Target, a GRAM domain-containing protein from Bacillaceae (possibly one domain of a longer protein): MELKSSEHIQYDIGANLKRGLESVGGKLKVTNDRLYFKPHTINIQKKELELSMNSISDVKKAKSLGLISNALIVATEDGSEYKFVLGKRNEIMSYINSCLI
Starting binder, a nanobody of 125 residues: QVQLQESGGGTVQPGGSLKLSCSAAPEILGLIKAVGWFRQAPGQEREFVAGINLVADTTYYADSVKGRFTISRDNAMNAVYLQMNSVKAEDTAVYYCAASKTQRINLDSTKYDYWGQGTQVTVSS

A model of the two together, with the target as the first chain:
């Protein structure tokens, strides 16, 4: 990804993006401007995802398979939800919350 | 009937202080995640004043009120307040509280799910 002039990376971590029953492994970058997810393997079915901070309406805790509390749901203004399974879940959630203005 | 109720409006001298309150009906307390204050003077569009993200406890202010107004919450009272200090004639308006089911502090009034009926604030000599 190409950073904007005022853009700074706050987190750069491995994550799984949940797509129905599938779990797409990749890297999540959290900046002051956006969430950017790049799958480890990119093809027609596994594409990059970019969510502008300005489009995010909510963040909430979630559980992955079973009852493991290590997932984060990011909701956008259009009603879409994106579930990430990742480390540092509470830190990342707190940072995103600070950007919801 | 789900609603918000403002209180604390009235007449205040320039340079004075006034504290507005916003209370939510019990039915919506568990649903609201953000509160905004808006104001509308006669012949003007409704404008954003201040907002609070109740989940993150973050606040945001319109430039016209920064340093003079403070938004706060009291979880024990289930209320959100707007403390208005150093008031000016330009602050004369009907003040509305609004609440959202989402966390973002929206400057756009159309993004809010619940509205109060408004309380008049008049700044006069």
């Amino acid at each position: 990804m190409e950073l904007k002039s005022s853009e700074h990376i706050q987190y750069d971590i491995g994550a799984n993006l949940k797509r129905g029953l599938e779990s797409v492994g990749g890297k999540l970058k959290v900046t002051n401007d956006r969430l950017y997810f790049k799958p480890h393997t990119i093809n027609i079915q596994k594409k990059e995802l970019e969510l502008s901070m300005n489009s995010i309406s909510d963040v909430k805790k979630a559980k992955s398979l079973g009852l493991i509390s290590n997932a984060l749901i990011v909701a956008t203004e259009d009603g879409s939800e994106y579930k990430f399974v990742l480390g540092k879940r509470n830190e990342i959630m707190s940072y995103i919350n600070s950007c919801l203005i | 009937q789900v609603q918000l109720q403002e209180s604390g409006g009235g007449t205040v001298q320039p340079g004075g202080s006034l504290k507005l309150s916003c209370s939510a009906a019990p039915e919506i307390l568990g649903l609201i995640k953000a509160v905004g204050w808006f104001r509308q003077a006669p012949g003007q569009e409704r404008e954003f004043v201040a907002g609070i993200n109740l989940v993150a406890d973050t606040t945001y202010y319109a430039d016209s009120v920064k340093g003079r107004f403070t938004i706060s919450r009291d979880n024990a009272m289930n209320a959100v307040y707007l403390q208005m200090n150093s008031v000016k004639a330009e602050d004369t308006a009907v003040y509305y509280c609004a609440a959202s089911k989402t966390q973002r502090i929206n400057l756009d009034s159309t993004k809010y799910d619940y509205w109060g009926q408004g309380t008049q604030v008049t700044v006069s000599s």

No binding was measured here: both the structures and the effects described below are the output of a structure prediction model. Numbering simply runs along each chain, so it will not match standard antibody schemes.

The modelled site on the target combines helix residues Met53, Asn54 and Asn97, strand residues Ser57, Asp58 and Val59, and loop residues Ile56, Glu77, Leu100 and Ile101. It offers exposed backbone, two acidic side chains and some greasy surface.

The binder meets it mostly through CDR3. Thr102 sits against Ser57 and Asp58. Gln103 pairs backbone to backbone with Ser57, lies against Asp58, and hydrogen-bonds to Asn97 and, through its side chain, to the backbone of Val59. The Arg104 side chain hydrogen-bonds to the backbone of Met53, Ile56 and Ile101 and covers Asn54 and Leu100, while its own backbone pairs with Ser57. Ile105 pairs with the backbone of Leu100 and rests on Ile101. Lys111 forms a salt bridge with Glu77. From CDR1, Lys33 forms another with Asp58. In CDR2, Ala56 touches Asn97 and Tyr60 touches Ile101.

## Y60S + L107G

Problem: Can the binder trade a large aromatic for a small polar residue in CDR2, and a leucine for glycine in CDR3?

Solution: This variant ranks far worse, so the parent sequence stays as it is. Tyr60 had rested on the target's Ile101, while Leu107 had no lasting contact. The model no longer places the binder with confidence, so the new contacts cannot be read. Losing one patch of packing hardly explains so large a drop, and the pair leaves the blame unassigned.

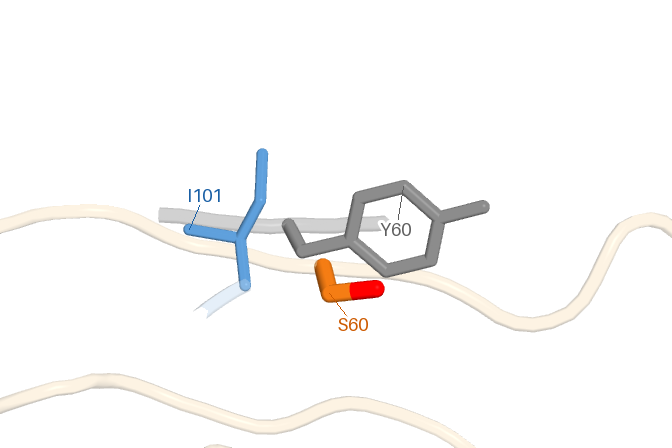
Y60S near the target's Ile101, with the old side chain in gray, the new one in orange and the target in blue. The close-ups each come from a single predicted structure, whose polar contacts are dashed; the text follows the consensus of the predictions, so the two can differ.

## L29A + A56F

Problem: What happens when CDR1 loses a bulky side chain at position 29 and CDR2 gains an aromatic ring at position 56?

Solution: The pair is predicted to weaken binding severely, and the parent sequence is kept. Ala56 had touched the target's Asn97; Leu29 had made no steady contact. With no reliable pose for the variant, the contacts don't show which substitution matters, or whether only the combination does.

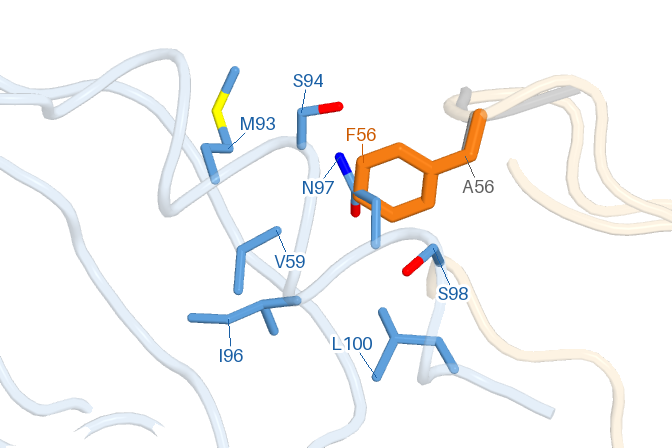
A56F laid onto the earlier pose, near the target's Val59, Met93, Asn97 and Leu100.

## Y60S + S109P

Problem: Does serine at position 60 fare differently when the partner substitution puts a proline into CDR3?

Solution: It is again strongly disfavored by the calculation, and nothing is carried forward. Tyr60 had packed against the target's Ile101, and Ser109 had no stable partner there. Proline stiffens a backbone, which may disturb the CDR3 loop, but the two substitutions are not separated and the predicted placement is unreliable.

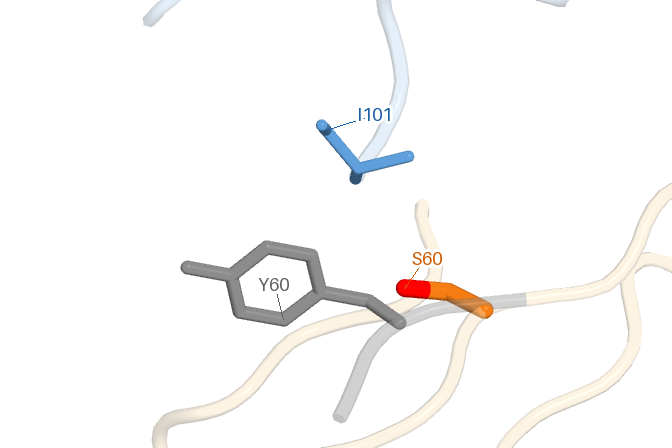
Y60S, with the target's Ile101 drawn.

## A34S + L107G

Problem: Can two positions, one in CDR1 and one in CDR3, take a small polar residue and a glycine?

Solution: Yes: this variant ranks better and becomes the new parent sequence, carrying Ser34 and Gly107. Neither position holds a steady contact with the target before or after, so direct contacts don't explain the gain, and the credit belongs to the pair. Around them, Gln103 changes partners slightly: its backbone now hydrogen-bonds to Asp58, while its bond to Asn97 is gone.

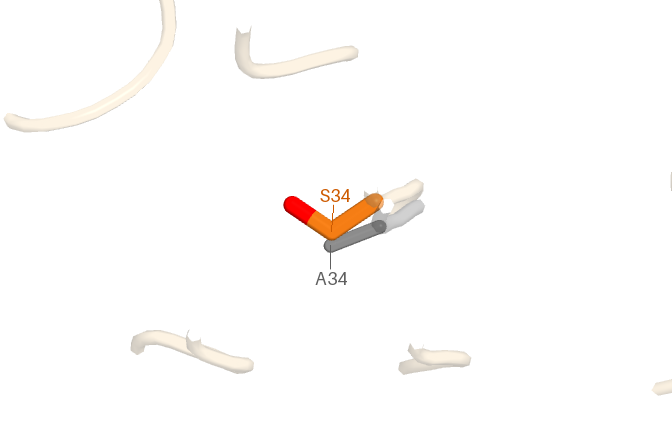
A34S in CDR1, where no target residue is close enough to be drawn.

## L29A

Problem: With the new parent sequence in place, what does trimming Leu29 in CDR1 do on its own?

Solution: Very little. The substitution is predicted to be tolerated, ranking about level with the parent sequence, which is retained. Neither leucine nor alanine has a lasting contact with the target, which fits the small effect. That makes L29A alone a less likely culprit in the earlier pair, although the background there was different.

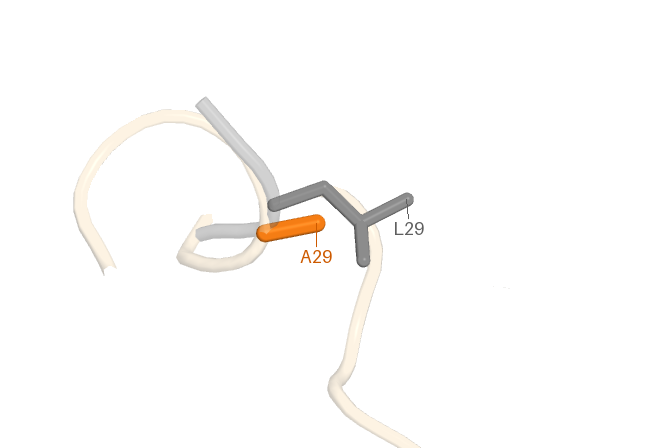
L29A in CDR1, with no target residue near enough to be drawn.

## Q103G

Problem: How much does the CDR3 loop need a side chain at position 103?

Solution: A great deal, it seems: Q103G is predicted to be highly damaging, and the parent sequence stands. Gln103 uses its backbone to hydrogen-bond with Ser57 and Asp58, and its side chain to reach the backbone of Val59 and lie against Asp58. Glycine still has a backbone but cannot supply the side-chain interactions, a likely reason for the loss. The predicted pose is too uncertain to show what remains.

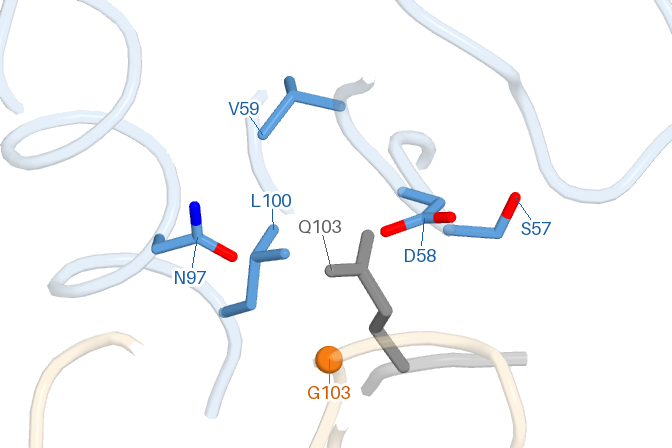
Q103G beside the target's Ser57, Asp58, Val59, Asn97 and Leu100.

## K33R + T102I

Problem: Can one positive residue stand in for another in CDR1 while CDR3 swaps a polar threonine for a greasy isoleucine?

Solution: The calculation disfavors this variant by a wide margin, and the parent sequence is unchanged. Lys33 had formed a salt bridge with the target's Asp58, and Thr102 had sat against Ser57. Arginine keeps the positive charge, so lost charge is not the answer. Isoleucine may suit polar Ser57 poorly, but the pair doesn't isolate that effect, and the model settles on no dependable pose.

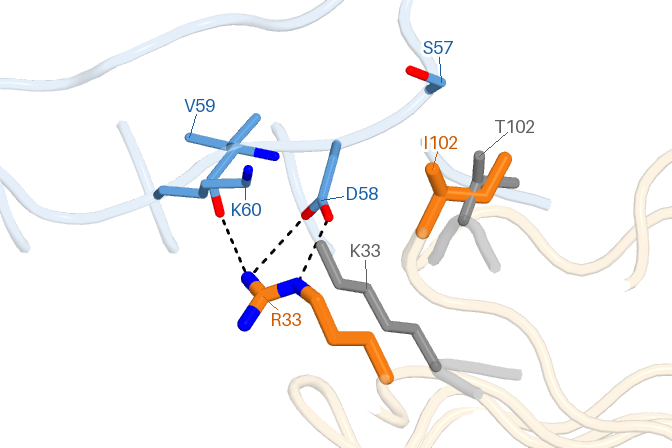
K33R and T102I near the target's Ser57, Asp58, Val59 and Lys60.

## T102F

Problem: Is there room for an aromatic ring at position 102 in CDR3?

Solution: Apparently not. T102F ranks far worse and is dropped. The threonine is small and polar, and it lies against the target's Ser57. Phenylalanine is much larger and has no hydroxyl, so a poor fit beside this small polar residue is a reasonable inference. Confidence in the variant's pose collapses, leaving no new contacts to compare.

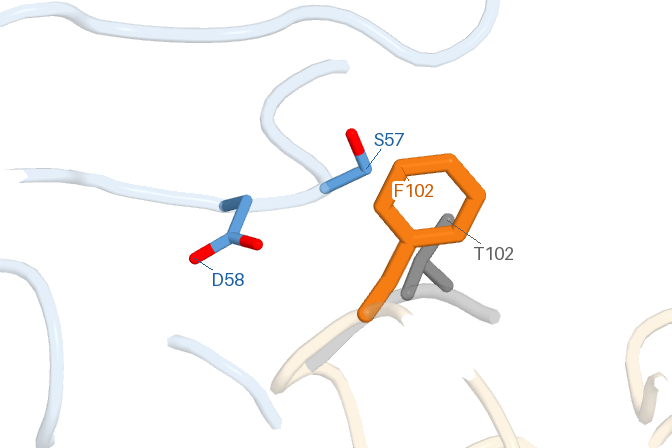
T102F, with the target's Ser57 and Asp58 drawn.

## R104G

Problem: What if the long, charged side chain at position 104 in CDR3 is removed altogether?

Solution: Binding is predicted to weaken drastically, and Arg104 stays in the parent sequence. Its side chain hydrogen-bonds to the backbone of the target's Met53, Ile56 and Ile101 and covers Asn54 and Leu100. Glycine can offer none of this, which probably accounts for the drop. Only the backbone pairing with Ser57 could survive in principle, and the model gives no trustworthy view of it.

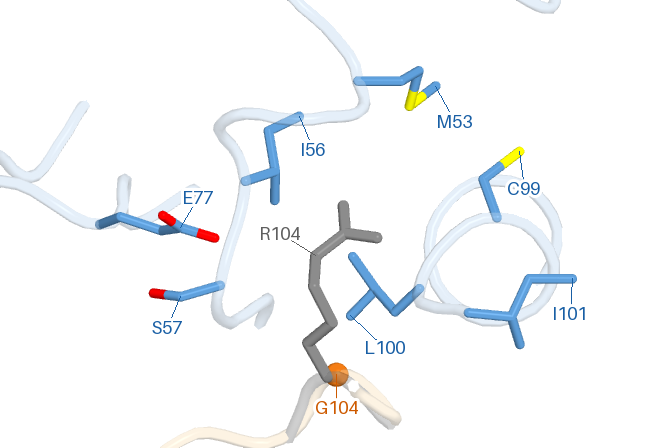
R104G laid onto the earlier pose, among the target's Met53, Ile56, Ser57, Leu100 and Ile101.

## T58W + I105V

Problem: Can CDR2 take a large aromatic at position 58 while CDR3 loses a little bulk at position 105?

Solution: Together these substitutions are predicted to be severely damaging, so neither is kept. Thr58 had only a marginal contact with the target's Asn97. Ile105 had paired with the backbone of Leu100 and packed on Ile101. Tryptophan brings far more bulk than valine removes, so crowding is possible, but the pair is unresolved and no firm pose emerges.

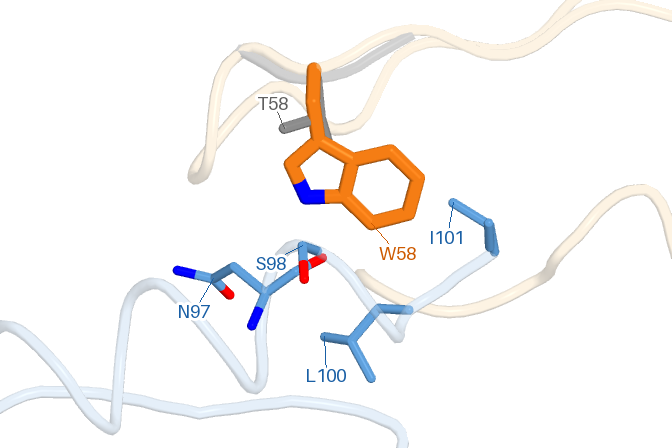
T58W laid onto the earlier pose, near the target's Asn97, Ser98, Leu100 and Ile101.

## K111H

Problem: Will histidine do the job of lysine at position 111 in CDR3?

Solution: Not according to the model, which ranks K111H far worse and leaves the parent sequence in place. Lys111 forms a salt bridge with the target's Glu77. Histidine is shorter and mostly uncharged near neutral pH, so it probably makes a weaker partner for the acid. The binder's placement is no longer predicted with confidence.

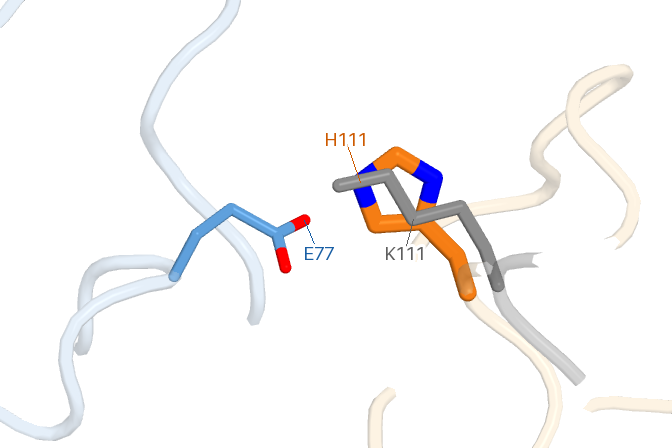
K111H facing the target's Glu77.

## I105M

Problem: Can a flexible methionine replace the branched isoleucine at position 105 in CDR3?

Solution: The swap is roughly neutral, ranking about the same as the parent sequence, which is not replaced. The backbone pairing with the target's Leu100 persists, while the packing on Ile101 is no longer seen. Since that pairing does not depend on the side chain, its survival may explain why the substitution is tolerated.

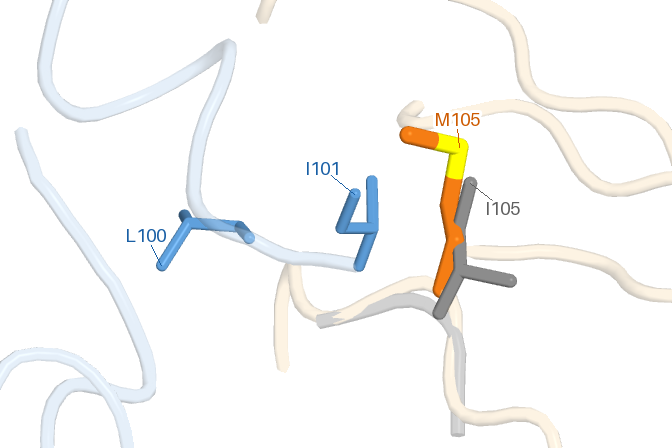
I105M near the target's Leu100 and Ile101.

## Y60M + R104Y

Problem: Could tyrosine take over from arginine at position 104 while methionine replaces the aromatic at position 60?

Solution: This variant is heavily disfavored, and the parent sequence holds. Tyr60 had packed on the target's Ile101, and Arg104 had combined several side-chain hydrogen bonds to target backbone with packing on Asn54 and Leu100. Tyrosine has one hydroxyl and no positive charge, so it probably cannot replace that network. Y60M may also contribute, and the pose is too doubtful to tell.

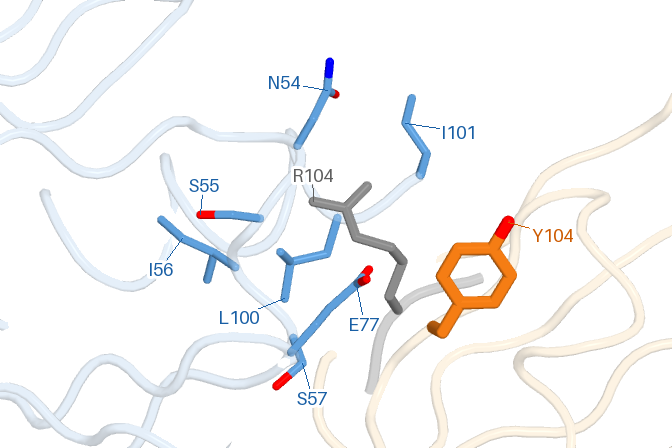
R104Y laid onto the earlier pose, near the target's Asn54, Ile56, Ser57, Leu100 and Ile101.

## Y60F + R104Y

Problem: Does R104Y fare any differently if position 60 stays aromatic and loses only its hydroxyl?

Solution: No, the result is again far worse, and both substitutions are discarded. Phenylalanine closely resembles the tyrosine that had rested on the target's Ile101, so losing arginine's hydrogen bonds to the backbone of Met53, Ile56 and Ile101 looks the likelier problem. That remains an inference: R104Y is not tested alone, and this pose is unreliable too.

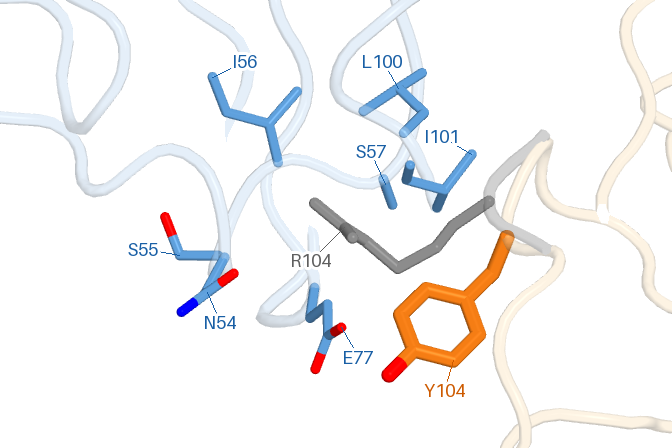
R104Y, in the variant with Y60F, laid onto the earlier pose near the target's Asn54, Ile56, Glu77 and Leu100.

## Q103W + I105V

Problem: Can CDR3 accept a large aromatic at position 103 alongside a slightly smaller residue at position 105?

Solution: The prediction is strongly against it, and the parent sequence is untouched. Gln103 had bonded to the backbone of the target's Val59 through its side chain, and Ile105 had packed on Ile101. Tryptophan is much bulkier and lacks glutamine's amide, so it may be the greater disturbance. The share due to I105V is unknown, as no clear pose is recovered.

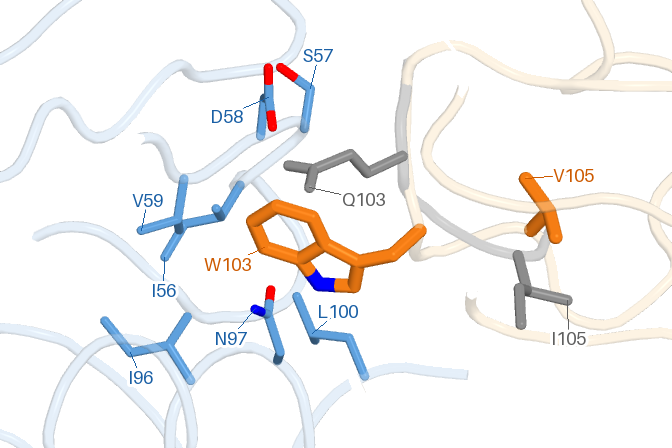
Q103W and I105V near the target's Ser57, Asp58, Val59, Asn97 and Leu100.

## G30D + Y60S

Problem: What does a new negative charge in CDR1 do when combined with serine at position 60 in CDR2?

Solution: The combination is predicted to be advantageous, and Asp30 and Ser60 both enter the parent sequence. Ser60 still packs on the target's Ile101, as tyrosine did, so the large ring is not essential for that contact here. Position 30 has no steady contact before or after. The contacts therefore don't explain the improvement, and it can't be divided between the two substitutions.

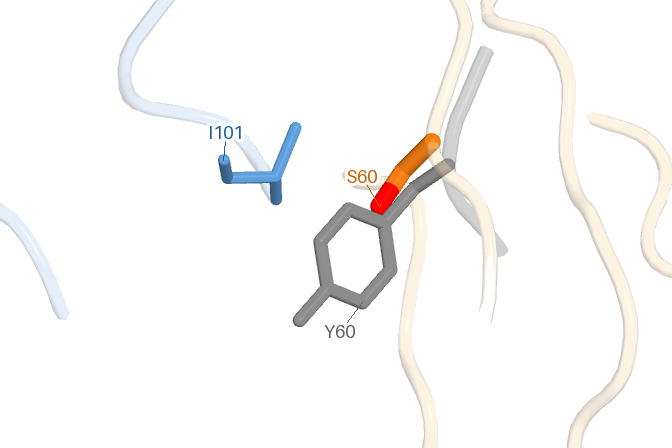
Y60S, with the target's Ile101 drawn.

## A56F

Problem: In this updated parent sequence, what does an aromatic ring at position 56 in CDR2 do alone?

Solution: It is predicted to strengthen binding, and Phe56 is carried forward. Alanine had touched only the target's Asn97; phenylalanine covers Val59, Met93 and Asn97, and its larger nonpolar surface plausibly accounts for the gain. Two hydrogen bonds also appear nearby, from the binder's Asn53 to Asn97 and from the Arg104 side chain to the backbone of Cys99.

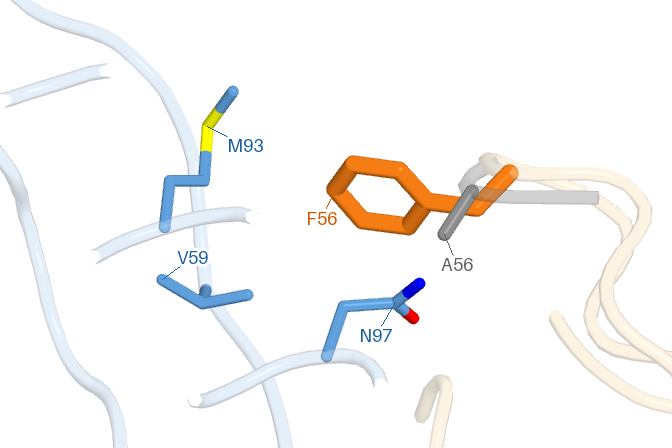
A56F beside the target's Val59, Met93 and Asn97.

## T102G + Q103R

Problem: Can CDR3 shed its side chain at position 102 and take on a positive charge at position 103?

Solution: This variant ranks far worse, and the parent sequence remains. Thr102 had packed on the target's Ser57, and Gln103 had contacted Ser57, Asp58 and Val59. An added positive charge near Asp58 might look attractive, but any such benefit does not rescue the pair. Arginine's greater length may disrupt the close fit, though T102G could be equally responsible, and the pose is not dependable.

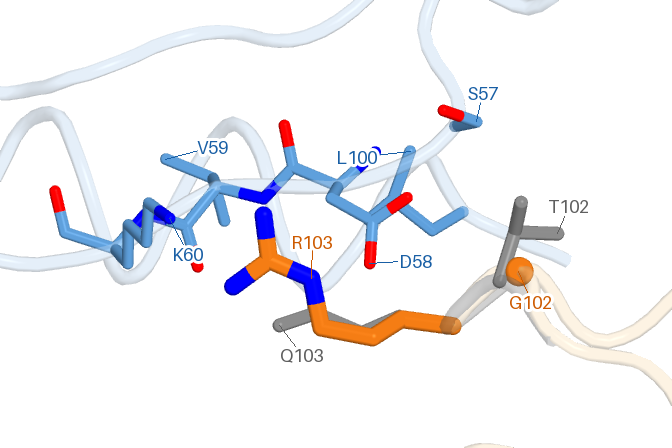
T102G and Q103R laid onto the earlier pose, near the target's Ser57, Asp58, Val59, Lys60 and Leu100.

## The final design

The best-ranked sequence carries G30D, A34S, A56F, Y60S and L107G: QVQLQESGGGTVQPGGSLKLSCSAAPEILDLIKSVGWFRQAPGQEREFVAGINLVFDTTSYADSVKGRFTISRDNAMNAVYLQMNSVKAEDTAVYYCAASKTQRINGDSTKYDYWGQGTQVTVSS

It ranks far better than the starting binder, with moderate confidence in its predicted interface.

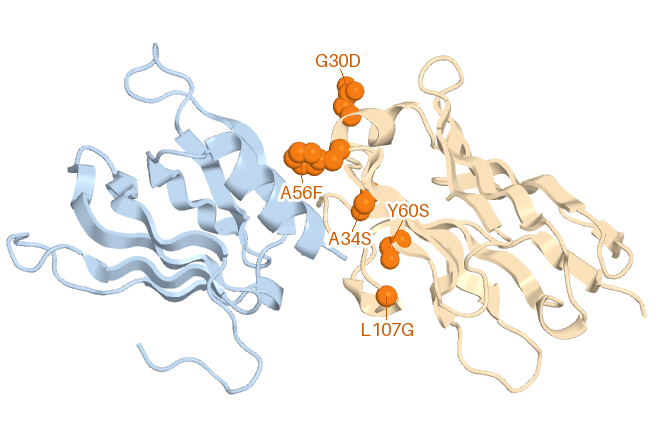
The whole final complex, with the target in pale blue, the binder in pale orange and the changed side chains as orange spheres.

## What this target wants from a binder

The predictions favor a CDR3 that keeps its polar and charged anchors. Position 104 wants arginine, whose side chain reaches several target backbone groups; glycine fails alone, and tyrosine fails in both pairs tried. Position 103 wants glutamine: glycine fails alone, while tryptophan and arginine fail only in company, so their own effects are less certain. Position 111 favors lysine opposite Glu77, and histidine is a poor substitute.

Position 102 favors small, polar threonine beside Ser57. Phenylalanine fails alone; isoleucine and glycine appear only in failing pairs. Position 105 is more forgiving: isoleucine and methionine rank alike, and valine is never tested alone. In CDR1, Lys33 pairs with Asp58, but its one replacement, arginine, comes with T102I, so how strictly lysine is needed stays open.

CDR2 offers room for nonpolar surface. Phenylalanine at position 56 is favored over Val59, Met93 and Asn97 in the later background, though it fails alongside L29A in the starting one. Serine at position 60 is similarly dependent on its companions, failing in two pairs and succeeding in another.

The advice, then, is to preserve the CDR3 anchors, add nonpolar surface at position 56, and avoid bulky or side-chain-free replacements at positions 102 and 103. Substitutions away from the contacts can matter too, so they are best tested singly and again whenever the parent sequence changes.